The binder, a nanobody, sits across the face of ThiS, the sulfur carrier protein from a Hydrogenedentes bacterium. ThiS proteins are small and ubiquitin-like, and they carry sulfur on a C-terminal glycine for thiamine synthesis. The covered surface is a patch of neighbouring strands whose exposed side chains are mostly greasy, with a few glutamates among them. The loops at its edges and the flexible C-terminal tail complete it. Every structure described here was modelled, and every effect on binding was read from a computed interface score, not from an experiment.

The target sequence: MMTESITIIVNGESKTLAPETTLSMLLDDLGIDQQTTVALRNEEIVERAAFAQTKLEQGDTLELVAFVRGG

The starting nanobody: QVQLQESGGGSVQAGGSLRLSCVASGSISSILATDWYRQAPGKQRELVAGIFSPGVTYYGDFVKGRFTISRDNAKNTVYLQMDSLKPEDTAVYYCAASPKGTISPDDPYWGHGTQVTVSS

Predicted structure:
């Protein structure tokens, strides 16, 4: 099995991911509710419907804000 | 540590306008995004609008072009311009700032909230 990985910046911190990781897969790994997440990839909004089709690439900058419903 | 202070709330007639302000202080260079939320009695808190540090904005579905978020970097202030106000917009409006350096979005910094009341 090849040991390739990609490195991206998520909320200002470096993260190493498997190749072909999608935004949806990353959010699942982080335990983040995708339905309440706003994502900015390389300074462009990624629509929630596109999370599963958005493959992350080496050097991507990702900013994630998850809004919290009141308690 | 980031401190947020909201202002600009009050009572207006339906069809009127208000501008809310959120002034940030402290470690403000660490803020990734600033958001406005609202909560009406008996309802869950909901996202109104937000702005990422590069200036990209986003809005909750109900806004439909009536509200505009903006930022004045010189004053460390994020604004919510609310136009064409309806009684349904009556709520406490909260400013929240999400910091860099976390992957989990659980704990933004919160302001105390400002009341907006829209009467017919």
């Amino acid at each position: 099995m090849m040991t390739e990985s990609i490195t991206i910046i998520v909320n200002g911190e470096s993260k190493t991911l498997a190749p072909e990781t999608t935004l949806s897969m990353l959010l699942d790994d982080l335990g983040i509710d995708q339905q309440t997440t706003v994502a900015l990839r390389n300074e462009e909004i990624v629509e929630r419907a596109a999370f599963a089709q958005t493959k992350l690439e080496q050097g991507d900058t990702l900013e994630l804000v998850a809004f919290v419903r009141g308690g | 540590q980031v401190q947020l202070q909201e202002s600009g709330g009050g009572s207006v007639q339906a069809g009127g306008s208000l501008r809310l302000s959120c002034v940030a202080s402290g470690s403000i260079s660490s803020i990734l995004a600033t958001d406005w939320y609202r909560q009406a009695p008996g309802k869950q808190r909901e996202l109104v609008a937000g702005i990422f540090s590069p200036g990209v904005t986003y809005y909750g579905d109900f806004v439909k072009g009536r509200f505009t978020i903006s930022r004045d970097n010189a004053k460390n202030t994020v604004y919510l311009q609310m136009d064409s106000l309806k009684p349904e917009d009556t709520a406490v409006y909260y400013c929240a700032a999400s910091p860099k350096g976390t992957i989990s979005p659980d704990d933004p910094y919160w302001g105390h909230g400002t009341q907006v009341t829209v009467s017919s």

Both chains are numbered sequentially from the first residue shown, so the nanobody numbers do not follow an antibody scheme.

In the starting model, the binder's CDR2 covered the middle of the patch. F52 lay against the target's V38, L40, I45, E63 and V65, and P54, V56 and Y58 sat around it. From CDR1, L32 contacted the target's N11 and E63. In CDR3, G101 and T102 hydrogen-bonded to N11 through their backbones, while I103 met L30 and P105 met A66. Two framework residues, Y37 and L47, rested on F67 near the target's tail.

The first mutant carried F52→L, in CDR2. The phenylalanine had touched five target residues: V38, L40, I45, E63 and V65. The mutation was predicted to weaken affinity for the target, by a plain margin, so F52 stayed. The model gave no trustworthy placement for L52, so its contacts cannot be described. Leucine is also greasy but is smaller and lacks the aromatic ring, and a poorer fill of this broad site is a likely reason.

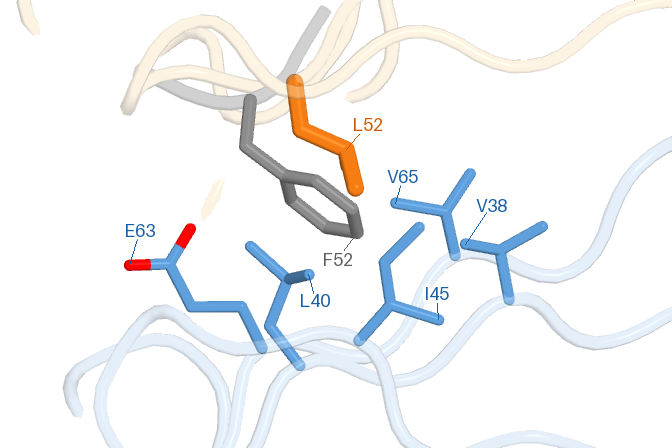
F52→L, with the old side chain in gray, the new one in orange and the target's V38, L40, I45, E63 and V65 in blue. Only one of the repeated predictions is pictured each time, with dashes for its possible hydrogen bonds; only those that persist from model to model count as bonds in the text.

Next came P54→V, also in CDR2, where the proline had leaned on the target's L40 and E43. By the model's reckoning, this mutant was a plainly stronger binder than the parent sequence, and V54 was carried forward. The contacts do not explain the gain. V54 made only light contact with L40, E43 and E63, and F52 no longer reached I45.

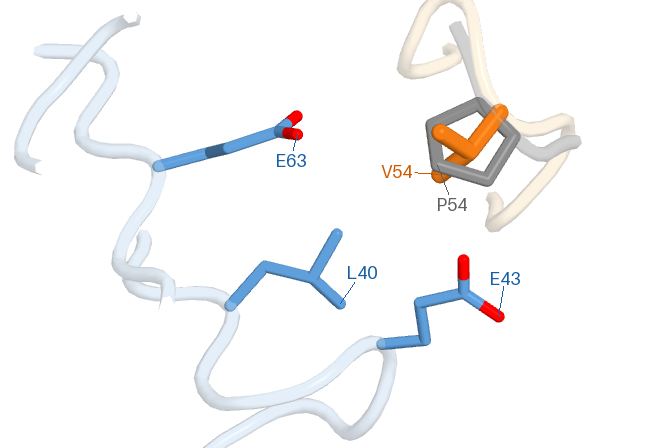
P54→V beside the target's L40, E43 and E63.

The next mutant paired Y58→S in CDR2 with T102→E in CDR3. Y58 had packed against the target's V38, and the side chain of T102 had lightly touched N11 and E13. The interaction between the target and this double mutant was predicted to suffer badly, and the parent sequence was kept. Neither new residue had a reliable modelled position. Serine gives up an aromatic ring next to a valine, and the new glutamate brings negative charge near the target's E13. Either could have done the harm, and the pair does not separate them.

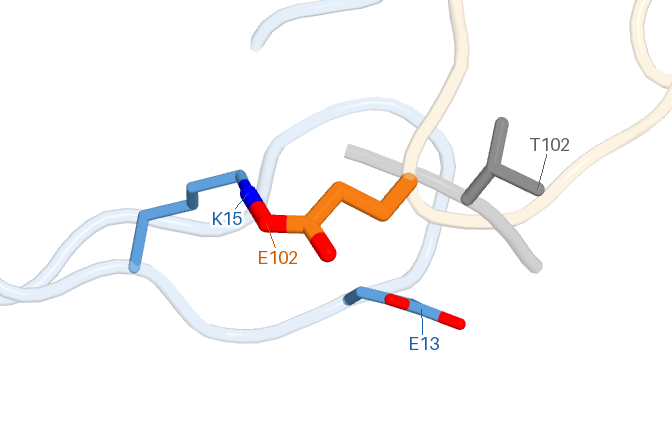
T102→E near the target's E13 and K15.

L32→T and Y58→L were then tried together. L32, in CDR1, had packed on the target's N11 and E63, and Y58 on V38. Scoring of the pair against the target placed it far below the parent sequence in predicted binding, and neither mutation was kept. The model was not sure where T32 or L58 went. Threonine is smaller and more polar than leucine, and leucine lacks tyrosine's ring, so both changes may have cost contact, in shares that cannot be assigned.

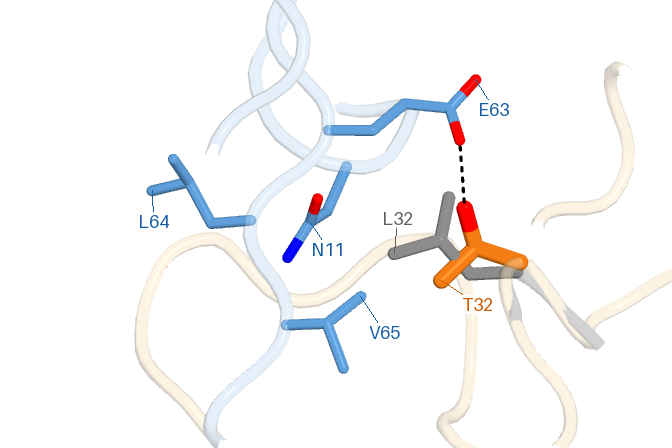
L32→T with the target's N11, E63, L64 and V65.

Another pair joined L32→I to V54→S. Here L32 again met the target's N11 and E63, while V54 brushed L40, E43 and E63. With both installed, contact with the target was expected to weaken, plainly though not drastically, and the parent sequence stood. I32 now packed on V65 instead of N11 and E63, and S54 kept only light contact with L40 and E43. Around them, A33 gained packing on V65 and Y58 on I45. The backbone hydrogen bond to N11 passed from G101 to I103. The lost CDR1 contacts may explain part of the decline, but the swap of valine for the more polar serine cannot be ruled out.

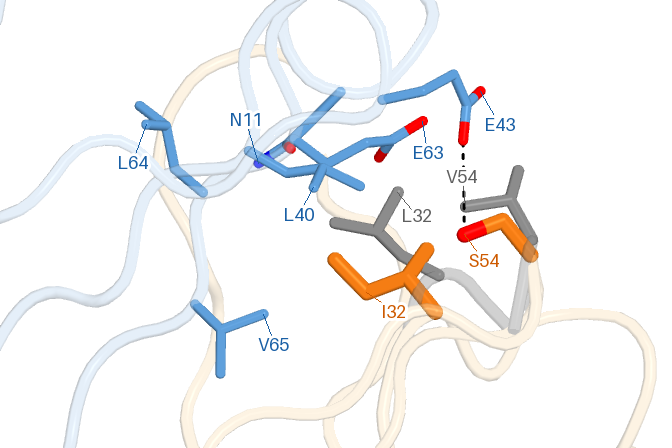
L32→I and V54→S with the target's N11, L40, E43, E63, L64 and V65.

F52→I was combined with I103→V in CDR3. In the parent sequence, F52 packed on the target's V38, L40, E63 and V65, and I103 was modelled against K15. With the two mutations installed, the binder was predicted to prove much inferior, and F52 and I103 both stayed. No dependable placement emerged for I52 or V103. Replacing an aromatic ring with a smaller branched side chain is a plausible cause, though the I103 mutation was not tested separately here.

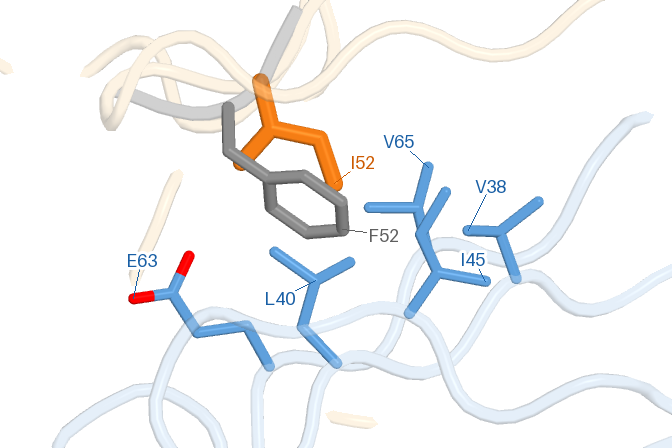
F52→I with the target's V38, L40, I45, E63 and V65.

F52→Y came next, on its own. This change keeps the ring and adds a hydroxyl at the position that packed on the target's V38, L40, E63 and V65. It was predicted to weaken affinity for the target by a large margin, and F52 was retained. On paper the contacts looked richer: Y52 touched the same four residues, and its side chain also hydrogen-bonded to the backbone of V38 and E63. One possible reason is the cost of burying a polar hydroxyl in a mostly greasy site, which the added bonds may not have repaid.

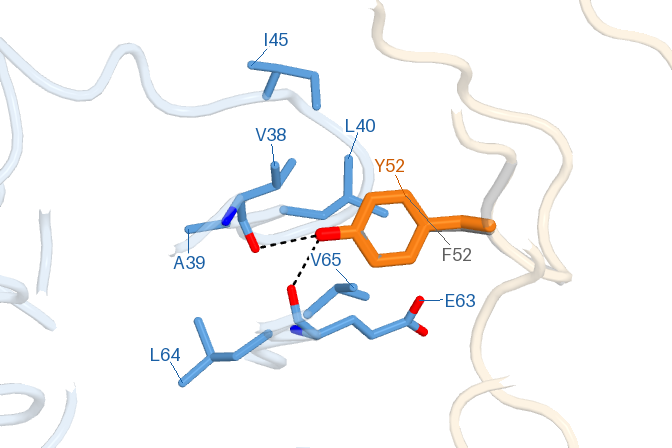
F52→Y with the target's V38, A39, L40, I45, E63, L64 and V65.

F52→W put a larger aromatic side chain against the same four target residues. By the model's reckoning, this mutant was a weaker binder than the parent sequence, by a plain margin, so it was set aside. W52 kept all four contacts and added A39, and the binder's W110 gained packing on V68. However, the backbone hydrogen bonding between the binder's R45 and the target's G70 was lost. The extra bulk may have disturbed the fit elsewhere, but the contacts do not prove it.

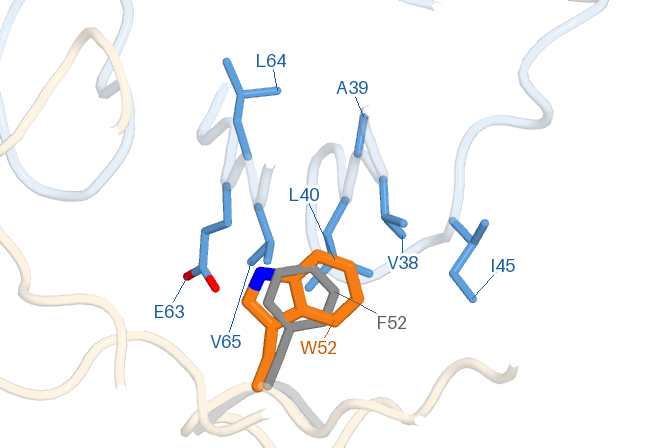
F52→W with the target's V38, A39, L40, I45, E63, L64 and V65.

F52→H replaced the phenylalanine with a smaller, polar ring, again where V38, L40, E63 and V65 had been covered. The interaction between the target and this mutant was predicted to suffer severely, and the parent sequence did not change. The model offered no settled position for H52. Histidine's polarity suits a site lined by valines and a leucine poorly, which is the likeliest reason.

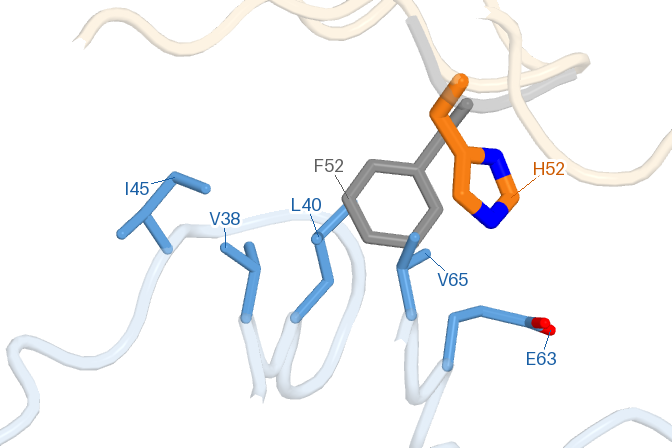
F52→H with the target's V38, L40, I45, E63 and V65.

The next mutant changed two CDR2 residues, F52→T and V56→L. F52 had its usual four partners, and V56 packed on the target's L40 and I45. Scoring against the target placed the pair far below the parent sequence in predicted binding, and neither mutation was carried forward. Both new side chains lacked a reliable placement. Threonine is small and partly polar, so it would probably fill the F52 site badly. What V56→L contributed remains unknown.

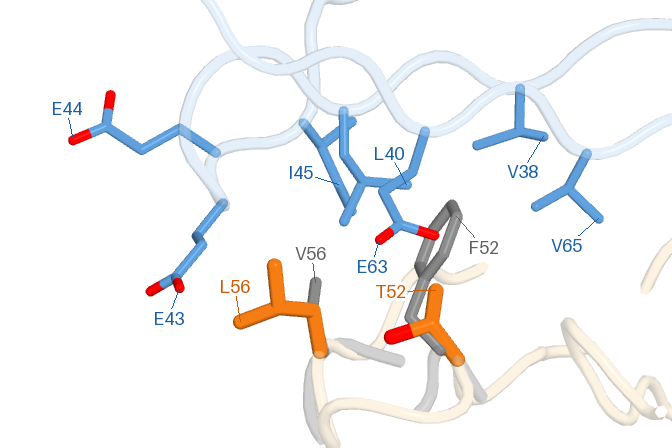
F52→T and V56→L with the target's V38, L40, E43, E44, I45, E63 and V65.

V56→Y was tested alone, placing a large aromatic residue where the valine had packed on the target's L40 and I45. With this mutation, contact with the target was expected to weaken plainly, and V56 stayed. Y56 was modelled packing on the same two residues, so the contact list does not account for the loss. The tyrosine may simply be too bulky or too polar for a spot that a compact valine already filled.

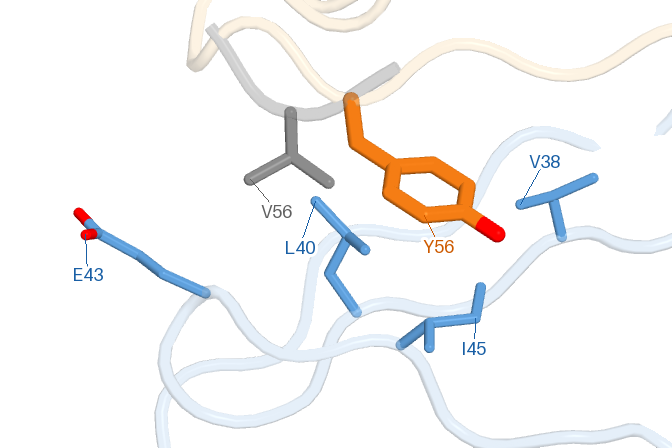
V56→Y with the target's V38, L40, E43 and I45.

Y58→R exchanged the tyrosine that packed on the target's V38 for a long, positively charged side chain. With R58 installed, the binder was predicted to prove far inferior, and Y58 was kept. The contacts had in fact grown: R58 packed on V38 and I45, A33 on V65, and W110 on V68. A charge set against valine and isoleucine is a likely penalty, and one that a list of contacts would not reveal.

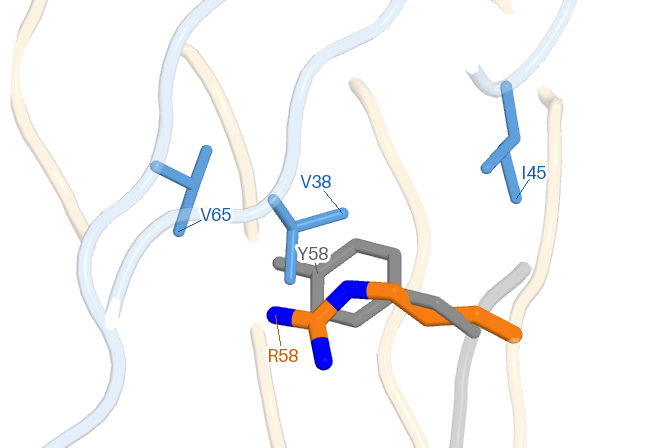
Y58→R with the target's V38, I45 and V65.

Two CDR3 mutations, S98→M and S104→V, were then made together. S98 had only grazed the target's V65, and S104 had no steady contact with the target. The pair was predicted to leave affinity for the target about as it was, and the parent sequence was retained. M98 lightly touched A66, and V104 lightly touched L30 and I32. Such marginal contacts probably added too little to matter.

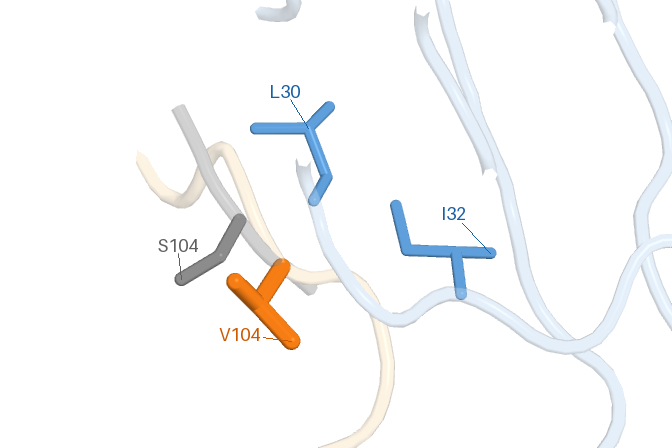
S104→V near the target's L30 and I32.

D35→E in CDR1 was paired with Y58→F in CDR2. D35 had lightly touched the target's V65, and Y58 had packed on V38. By the model's reckoning, this mutant was a plainly stronger binder than the parent sequence, and both mutations were carried forward. E35 now packed on V65, and F58 on both V38 and V65. The longer acid reached further, and phenylalanine dropped a hydroxyl beside two valines. Either or both may have helped, since the two were never tested apart.

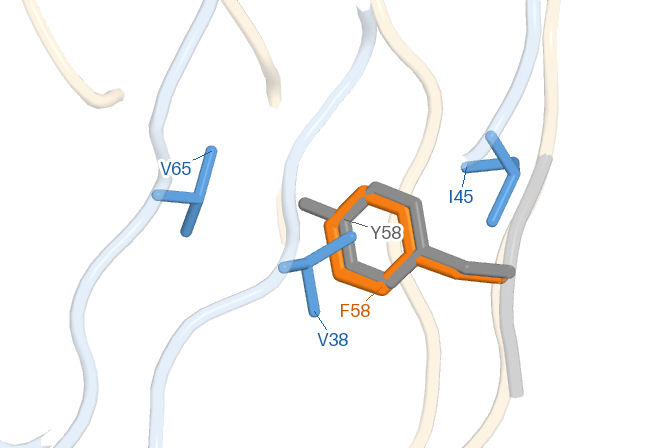
Y58→F with the target's V38, I45 and V65.

I28→V in CDR1 and T57→A in CDR2 followed. I28 had no steady contact with the target, and T57 had only brushed I45. The interaction between the target and this mutant was predicted to be essentially unaffected, and the parent sequence remained in place. Neither V28 nor A57 made steady contact, and E35 no longer packed on V65. Both sites seem to lie at the margin of the interface, which would explain the small effect.

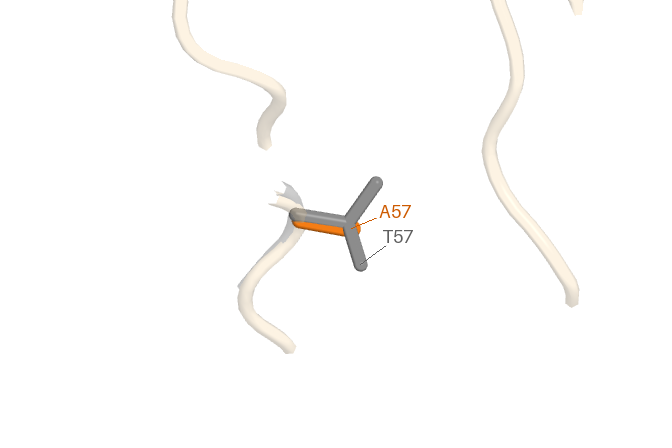
T57→A, with no target residue close enough to be drawn.

L32→N put a polar amide where the leucine had packed on the target's N11 and E63. Scoring against the target placed this mutant plainly below the parent sequence in predicted binding, and L32 stayed. N32 lightly touched N11, E63, L64 and V65, and the side chain of Y37 gained a hydrogen bond to the backbone of V68. That bond evidently did not make up the difference. Firm packing traded for light, polar contact is the likely reason.

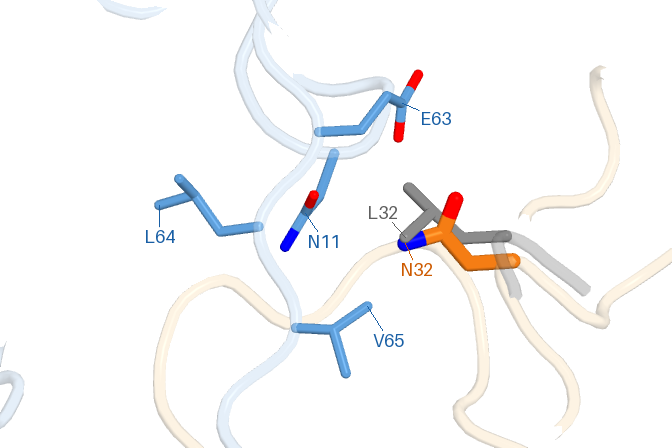
L32→N with the target's N11, E63, L64 and V65.

A33→D in CDR1 was joined to F52→Y. A33 had lightly touched the target's V65, and F52 still packed on V38, L40, E63 and V65. With both changes applied, contact with the target was expected to weaken greatly, and neither was kept. The model could not place D33 or Y52 with confidence. F52→Y had already been predicted to do great harm by itself, so the part played by A33→D stays open, although a negative charge beside V65 would be expected to fit poorly.

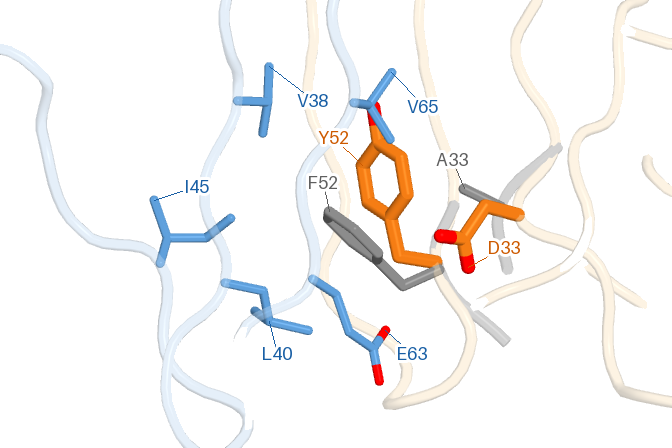
A33→D and F52→Y, laid onto the earlier design's pose, with the target's V38, L40, I45, E63 and V65.

I103→V returned, this time with P108→L, also in CDR3. I103 was now modelled against the target's N11, I32 and L64, while P108 had no steady contact with the target. With both mutations installed, the binder was predicted to prove plainly superior, and both were carried forward. V103 kept all three contacts, and L108 lightly touched A66 and V68. Y37 now packed on V68, and its side chain hydrogen-bonded to that residue's backbone. W110 packed on V68 as well. The firmer hold near the tail may explain the gain, but the pair leaves the credit undivided.

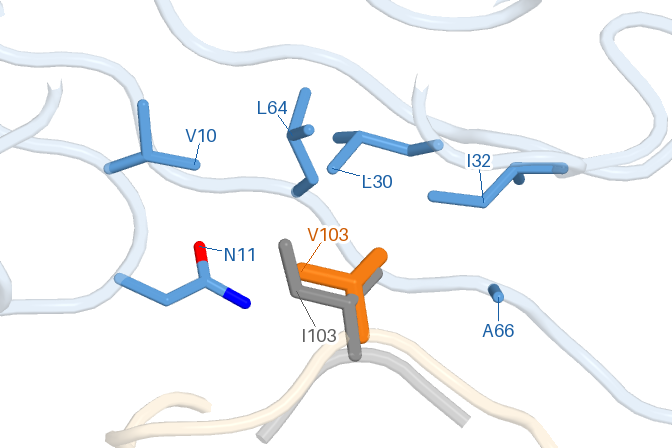
I103→V with the target's V10, N11, L30, I32, L64 and A66.

L32→F and F52→I were made together, one adding a ring in CDR1 and the other removing one in CDR2. L32 had packed on the target's N11 and E63, and F52 on V38, L40, E63 and V65. The pair was predicted to weaken affinity for the target by a large margin, and the parent sequence was left as it stood. Neither F32 nor I52 had a reliable placement. The ring lost at position 52 is a plausible cause, but the effect of F32 cannot be isolated.

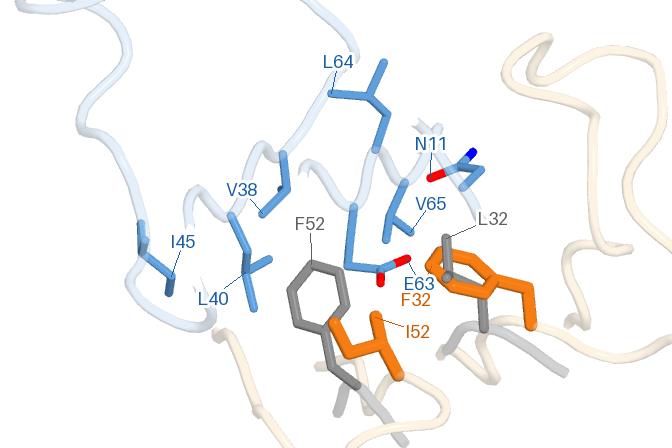
L32→F and F52→I with the target's N11, V38, L40, I45, E63, L64 and V65.

The best design overall was therefore the mutant that brought in V103 and L108. It differs from the starting nanobody by P54→V, D35→E, Y58→F, I103→V and P108→L, and its predicted binding was far better than the start's.

The final nanobody: QVQLQESGGGSVQAGGSLRLSCVASGSISSILATEWYRQAPGKQRELVAGIFSVGVTFYGDFVKGRFTISRDNAKNTVYLQMDSLKPEDTAVYYCAASPKGTVSPDDLYWGHGTQVTVSS

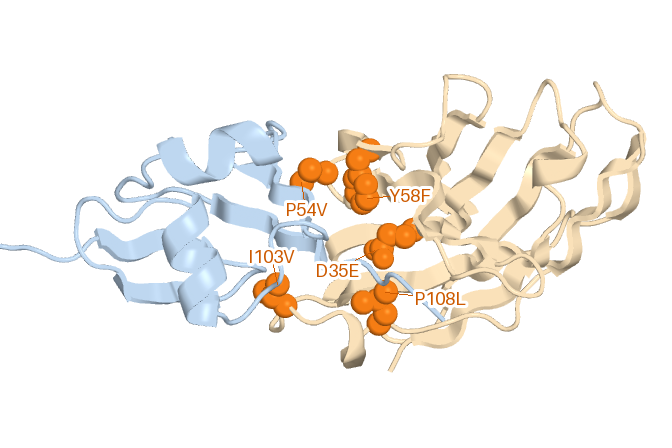
The whole final complex, with the target in pale blue, the binder in pale orange and the side chains that differ from the start as orange spheres.

Taken together, the predictions favor a binder that lays a mostly greasy, well-fitted surface over the target's V38, L40 and V65 and holds the neighbouring loops with backbone hydrogen bonds.

Position 52 carries the centre, and the predictions favor phenylalanine there. Leucine, tyrosine, tryptophan and histidine each scored worse when tested alone. Isoleucine and threonine appeared only in pairs that also did worse. Contact counts misled at this site, because tyrosine and tryptophan kept every contact and still lost ground.

Position 58, over V38 and V65, seems to want an uncharged aromatic side chain. Arginine alone was strongly disfavored, while phenylalanine arrived in a successful pair, so its own share is uncertain. At position 56, against L40 and I45, valine was preferred to tyrosine. At position 54, valine was preferred to proline, for reasons the contacts do not show.

Position 32 is best left as leucine, facing N11 and E63. Asparagine alone was worse, and threonine, isoleucine and phenylalanine all came in pairs that fared worse. Glutamate at 35, valine at 103 and leucine at 108 belong to the best design, but each came with a partner and none has been shown to help by itself.

The backbone bonds from G101 and T102 to N11, and from R45 to G70, are worth preserving, as is the contact of Y37 and W110 with V68. The things to avoid are charge or added polarity against the valine-rich centre, and extra bulk where a compact side chain already fits. Changes at the margin, such as those at 28, 57, 98 and 104, appear to offer little in either direction.